Antibody variants against ribosomal protein uL23

The surface covered by the antibody Fv comprised two helical stretches and their adjoining loops on uL23, a large ribosomal subunit protein from Euryarchaeota. All structures and binding outcomes described here were predicted by computation, and none was measured.

Target sequence: MILKYPYATEKASMIVERDGQLQFIVDRKASKGQIKVAIEKMFDQPVTRVRTLMNNRGEKKAMVSFSNPKAAEEILSRLGIM

Starting design: VH: QVQLQESGPGLVKPSETLSLTCTVSGFDFYFQSYHWVRQAPGKGLEWLGVIYYNGNTEYNTPFTSRLTISVDTSKNQFSLKLSSVTAADTAVYYCARGKFSTLHHWGQGTLVTVSS VL: EIVLTQSPDFQSVTPKEKVTITCRASQSVYADLHWYQQKPDQSPKLLIKHASWLASGIPSRFSGSGSGTDFTLTINSLEAEDAATYYCQQYLNGRLTFGQGTKLEIK

Structure prediction before any mutation:
Amino acid sequence: MILKYPYATEKASMIVERDGQLQFIVDRKASKGQIKVAIEKMFDQPVTRVRTLMNNRGEKKAMVSFSNPKAAEEILSRLGIM
Amino acid sequence: QVQLQESGPGLVKPSETLSLTCTVSGFDFYFQSYHWVRQAPGKGLEWLGVIYYNGNTEYNTPFTSRLTISVDTSKNQFSLKLSSVTAADTAVYYCARGKFSTLHHWGQGTLVTVSS
Amino acid sequence: EIVLTQSPDFQSVTPKEKVTITCRASQSVYADLHWYQQKPDQSPKLLIKHASWLASGIPSRFSGSGSGTDFTLTINSLEAEDAATYYCQQYLNGRLTFGQGTKLEIK
């Protein structure tokens, strides 16, 4: 399973509103291309960029940008996180 | 395989409330949106509103005072109530299931006539 | 509110010909513009999502293009079964709107 769960801290919510980026904890072995395909399949929204980093807990975090700059905020709202 | 079916009275008197139910096979309320769309005879498609996973609704502006959309997850159903109807509300009513911005699955539609 | 204006409203077309239908949005919808086919006495069916992504089970003679405000649906070799009304649709800012429709009839 490539996508694990949305990264839903208070800071992540402010970044979504400011930068339009959705944050997800993903499989450590997942490539940016695999993450893009998985996000597009799950949320039906075109992805323009994926960035990844490893956090202090050894989890891979993806920052996902969309062609619609409001998509990340709408996804989180529909998930009940914002 | 998702299937949607509208049900409810085909005839409603003016000033009364139009009430319809959509039964969804393969109901998955998470990540899905549930919509009502209508089409007056010979006219185009008109979106009425939506209900989301979290229970939030959005209604098209002309209908905000008359429209209620609700869901009953135990019955795999979502419903429409449109109050104070007139002849202008005569239409085929469709329920539809969507994912974010598209409407992937549609019911067959049910004609509702508003007449004395 | 984002208004979608389709062109033409009606077109009488010859089988095997290429048909082009346009949709113009009153403001940018990015690539979030979708197309539906509605045959007489049937419910609408999703054809194209996100301007150019062909929906599952849709024949390859259908294609879409565009971004921003100007979008095109193309049927490369029209078949008799393609006689229908075609609608574009967007869903930005919590408000879903359809274009007014383009009716295709076979000569």

Residues were numbered sequentially along each chain; antibody residues are marked VH or VL, and unmarked ones belong to the target. Initially, VH F31, VH Y52 and VH F100 lay against the helix spanning E74 to L79, while VH K99 reached K41 in the other helix. Both chains met the D44–P46 loop, and VL also covered N68 and P69. Each mutant was built on the best design so far, termed the template.

Carrying VL Y91→N + VL N93→E, the antibody was predicted to bind much like the template. The glutamate turned a marginal contact with K70 into a salt bridge, while VL position 91 still only grazed R78. Contacts elsewhere were both gained and lost, so the new charge pair came with no net benefit. The template was retained.

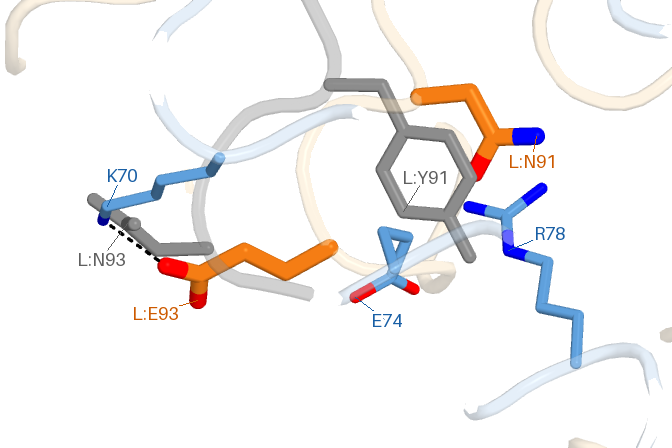
VL N93→E and VL Y91→N are shown near K70, E74 and R78, with old side chains gray, new ones orange and target residues blue. Dashes in these pictures mark polar contacts in a single prediction; only those that persist from model to model count as bonds in the text.

Predicted affinity following VH Y30→L + VH Y53→G + VL A55→L was higher. VH L30 settled against L79, whereas the tyrosine had made no lasting contact; the other two positions engaged the target neither before nor after. Hydrophobic packing offered a possible explanation, but no mutation was tested alone. This mutant became the template.

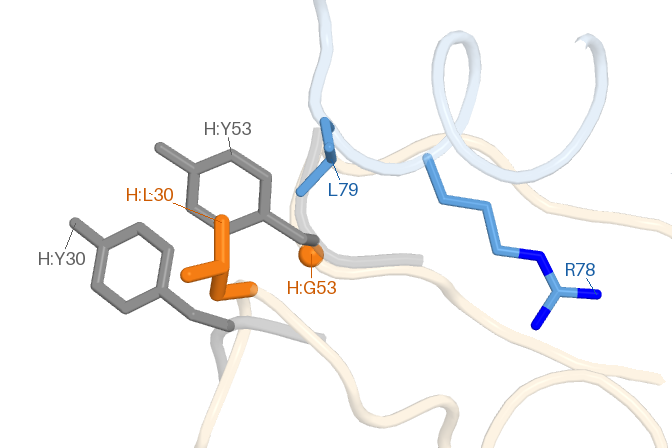
VH Y30→L and VH Y53→G are shown beside R78 and L79.

The mutant VH T102→E + VL D32→K + VL L92→D was computed to be a far worse binder. In the template, VH T102 hydrogen-bonded to D44 and VL D32 to N68, which VL L92 brushed. The mutant could not be placed reliably on the target, so repulsion between the new glutamate and D44 remained only a plausible cause.

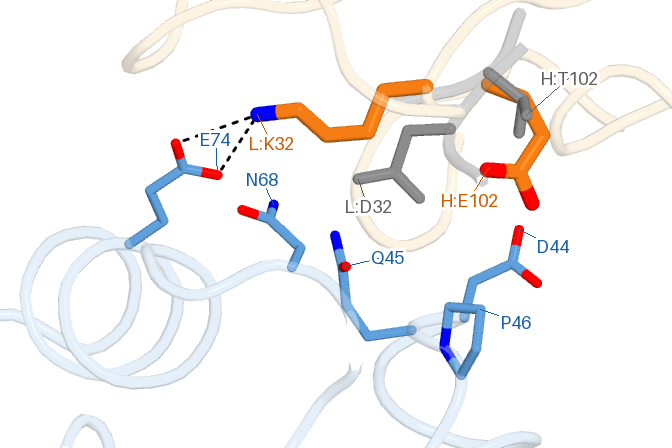
VL D32→K and VH T102→E are shown with D44, Q45 and N68.

With VH K99→R + VL D32→N + VL W53→Q, the antibody was predicted to bind far worse than the template. VH K99 had bonded to the K41 backbone, VL D32 had bonded to N68, and VL W53 had covered E40 and P46. No dependable complex emerged. Losing the broad tryptophan ring or the aspartate's charge may have mattered, but the effects were inseparable.

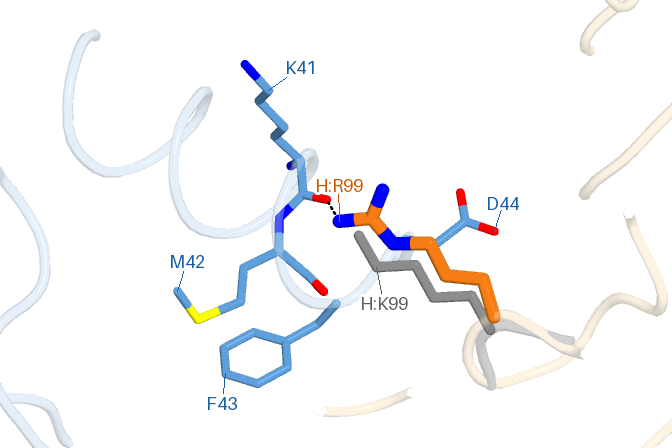
VH K99→R is shown beside target residues K41 to D44.

Modelled affinity after VH L30→M + VL H50→R fell sharply. VH L30 had touched L79, while VL H50 had bonded to the D44 backbone and rested against Q45 and P46. A long arginine might have fitted poorly where the compact ring sat, although the mutant's binding geometry was too uncertain to confirm this.

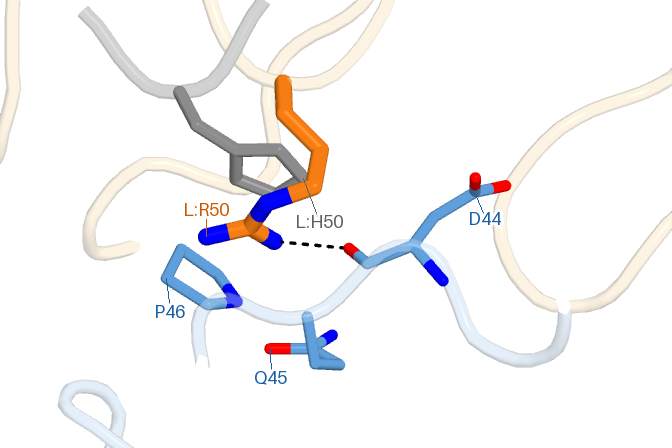
VL H50→R is shown with D44, Q45 and P46.

The pair VH K99→F + VL Y30→Q gave a much poorer predicted binder. Phenylalanine could not supply the lysine's side-chain hydrogen bond to K41, and glutamine lacked the ring that had covered N68 and P69. Either loss could have contributed; the new contacts could not be assigned with confidence.

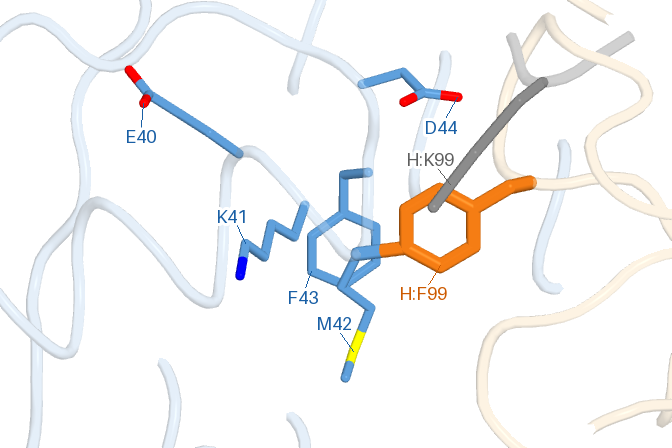
VH K99→F is shown beside target residues E40 to D44.

Bearing VH K99→E + VH F100→D, the antibody was expected to bind far more weakly. The lysine had lain against D44, and the phenylalanine against F43, I75 and R78. No reliable arrangement was found, but placing one carboxylate beside an acidic residue and another in a largely hydrophobic site was probably costly.

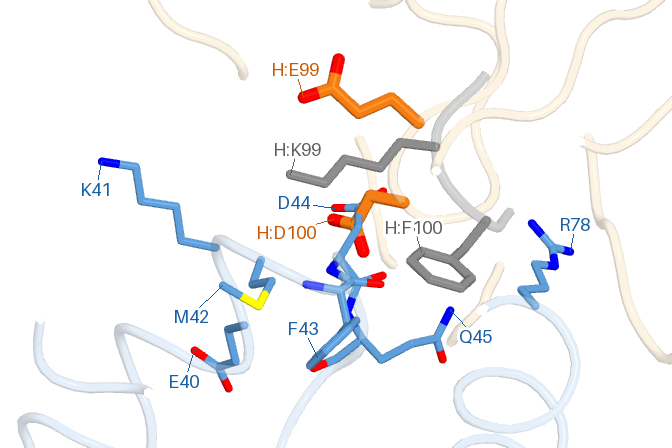
VH F100→D and VH K99→E are overlaid on the template's pose, near K41, F43, D44 and R78.

Computed affinity following VH N54→K + VL A31→V + VL G94→H rose. VH position 54 shifted its faint contact from S77 to G80, VL V31 grazed P46 as well as S67, and VL H94 just reached E74, where glycine had made no stable contact. These light touches did not clearly explain the gain. All three mutations passed into the template.

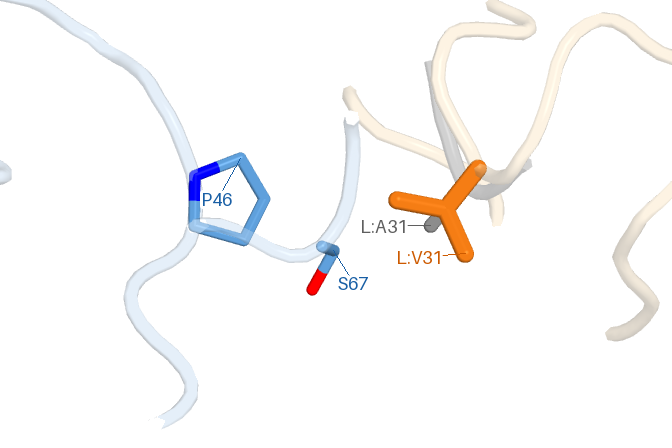
VL A31→V is shown beside P46 and S67.

The double reversion VH L30→Y + VH G53→Y yielded a better predicted binder and became the template. VH Y30 now contacted M42 as well as L79, VH Y53 came within reach of R78, and neighbouring VH F31 exchanged M42 for I75 and R78. The larger rings may have improved packing across the helices. Because their earlier removal had also accompanied a gain, either their value depended on the surrounding sequence or that gain owed something to VL A55→L, which remained.

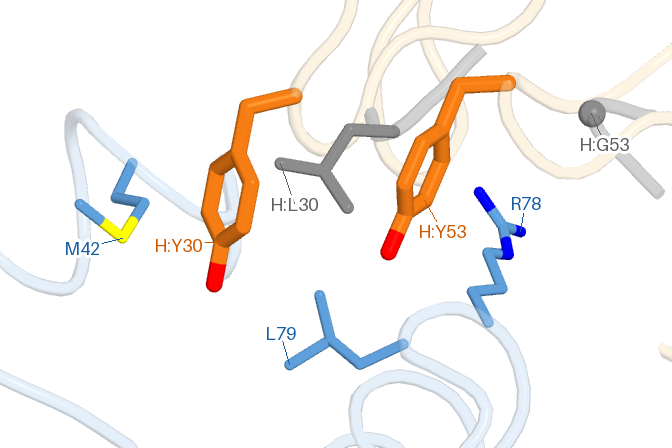
VH L30→Y and VH G53→Y are shown with M42, R78 and L79.

Carrying VL V31→I + VL D32→G, the antibody was predicted to bind far worse than this template. Isoleucine made firmer contact with S67, but glycine gave up the aspartate's hydrogen bonds to Q45 and N68. VH Y30 and VH F31 also lost some packing along I75 to L79. The missing polar bonds were a likely, though unisolated, cause.

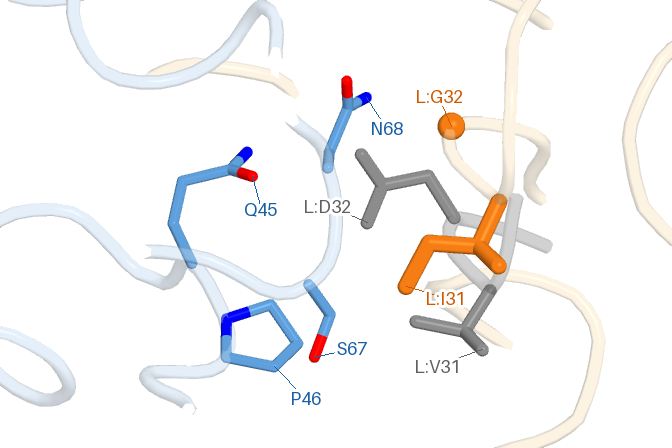
VL V31→I and VL D32→G are shown with Q45, P46, S67 and N68.

Predicted affinity after VH F100→L + VL Y30→L + VL V31→I was much lower. VH L100 kept most of the phenylalanine's partners, losing A71 and adding packing against R78. VL L30 held N68 but lost P69, while VL I31 pressed closer to P46 and S67. Hydrogen bonds from VL D32 to Q45 and VL H50 to the D44 side chain also disappeared. The leucines may have filled these sites less well than aromatic rings.

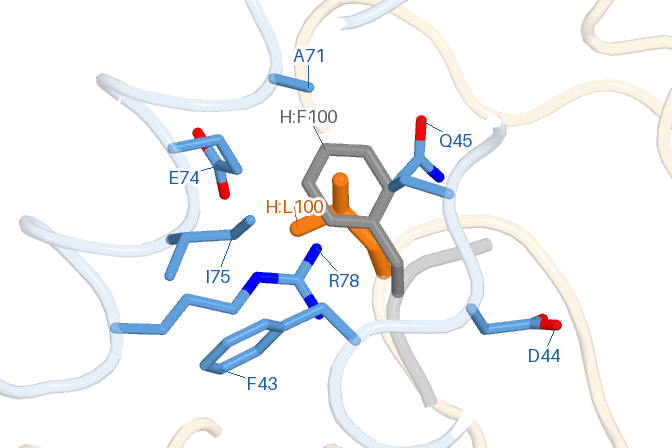
VH F100→L is shown among Q45, A71, E74, I75 and R78.

The mutant VH K54→W + VH K99→L + VL D32→Y was modelled as a far weaker binder. It replaced a lysine resting on G80 and the side chains that bonded to K41, Q45 and N68. Its placement was unresolved, but bulky or nonpolar replacements probably suited those polar partners poorly.

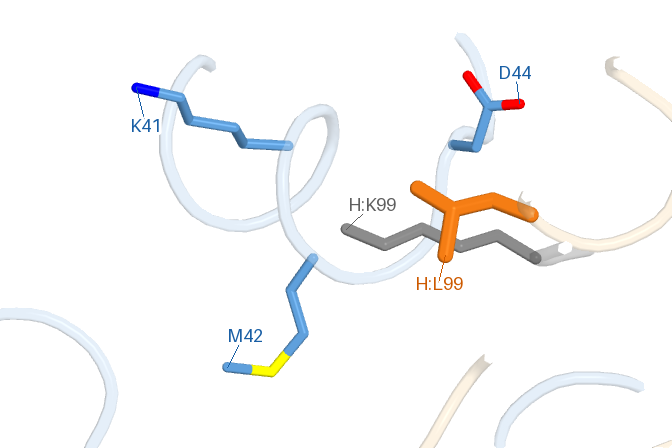
VH K99→L is shown beside K41, M42 and D44.

With VH Y52→D + VH F100→L + VL H50→F, the antibody was computed to bind much less well. VH position 52 lost its contact with R78, and VH L100 lacked both the A71 contact and the backbone bond to R78. VL F50 preserved packing along D44 to P46 but could not reproduce the histidine's hydrogen bonds. New bonds from VH K54 and VH S101 apparently did not compensate.

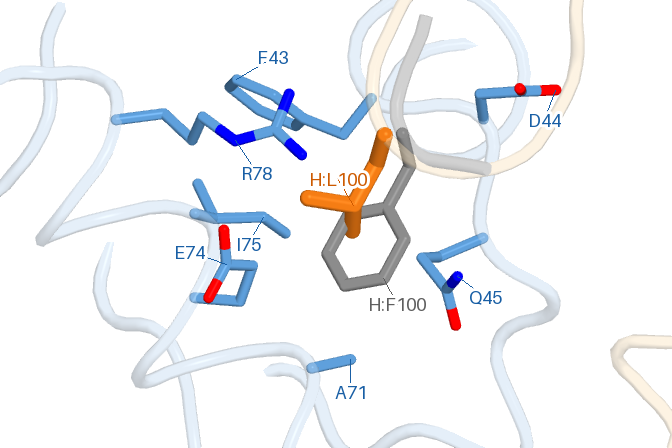
VH F100→L is shown with F43, Q45, A71, I75 and R78.

Expected affinity following VH K54→D + VH F100→T dropped steeply. The aspartate lost contact with G80. Threonine formed hydrogen bonds to Q45 and the backbones of F43 and D44, but left A71, E74, I75 and R78. This suggested that added polar bonds were a poor substitute for packing against the helix, although the aspartate may have shared responsibility.

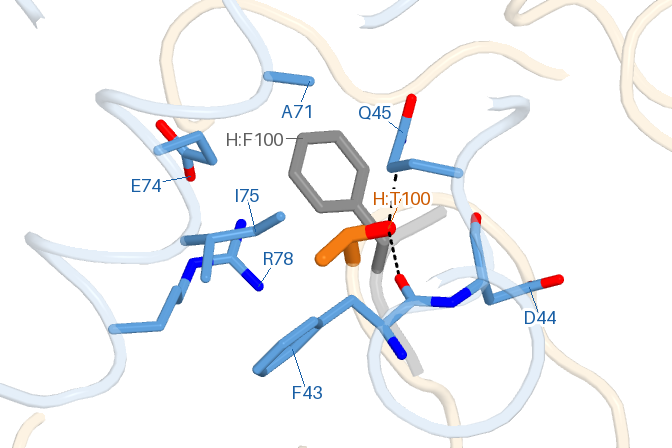
VH F100→T is shown with F43, D44, Q45, I75 and R78.

The pair VH K99→R + VH T102→P was predicted to be roughly neutral, and the template stood. Arginine kept the bond to the K41 backbone and added one to that of M42. Proline replaced the threonine's hydrogen bond to D44 with packing, while VH H104 gained a bond to D44. Arginine was thus tolerated here, hinting that the earlier loss with VH K99→R arose from its companion mutations or the different template.

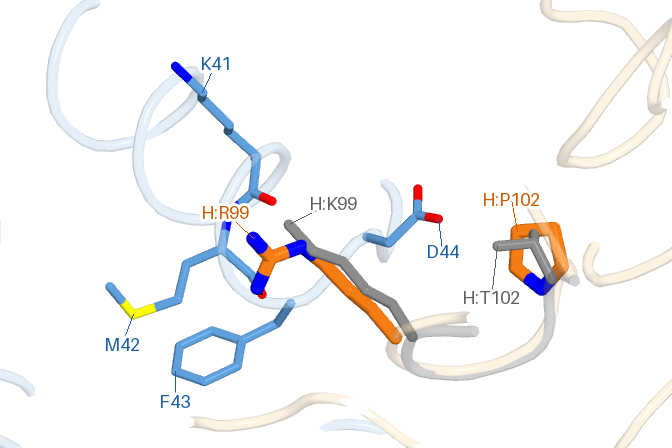
VH K99→R and VH T102→P are shown beside target residues K41 to D44.

The best design overall was the template produced by the double reversion. It differed from the start by VH N54→K + VL A31→V + VL A55→L + VL G94→H and was predicted to bind far better, with a confidently modelled interface.

Final design: VH: QVQLQESGPGLVKPSETLSLTCTVSGFDFYFQSYHWVRQAPGKGLEWLGVIYYKGNTEYNTPFTSRLTISVDTSKNQFSLKLSSVTAADTAVYYCARGKFSTLHHWGQGTLVTVSS VL: EIVLTQSPDFQSVTPKEKVTITCRASQSVYVDLHWYQQKPDQSPKLLIKHASWLLSGIPSRFSGSGSGTDFTLTINSLEAEDAATYYCQQYLNHRLTFGQGTKLEIK

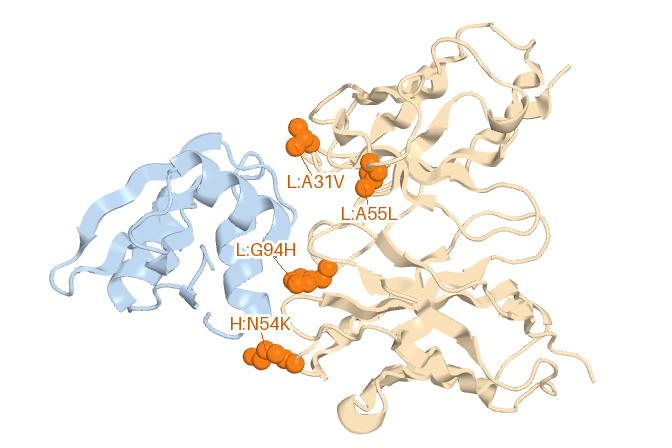
The final complex is shown with the target pale blue, the antibody pale orange and side chains differing from the start as orange spheres.

Taken together, the predictions favored aromatic cover over the helices: VH F100 against A71, E74 and I75, with VH Y30, VH F31 and VH Y52 around M42, F43, R78 and L79. VL Y30 and VL W53 laid further rings on P69 and P46. The polar part of the site was best served by a long, positive hydrogen-bond donor at VH position 99, histidine at VL position 50 and aspartate at VL position 32, with VL K49 paired to D44. Since mutations came in groups, these assignments remained inferences. Gains accompanied changes at lightly contacting or noncontacting positions. The predictions argued against acidic residues facing D44, smaller or polar replacements for VH F100, and combinations that removed the hydrogen bonds to K41, the D44 backbone or N68.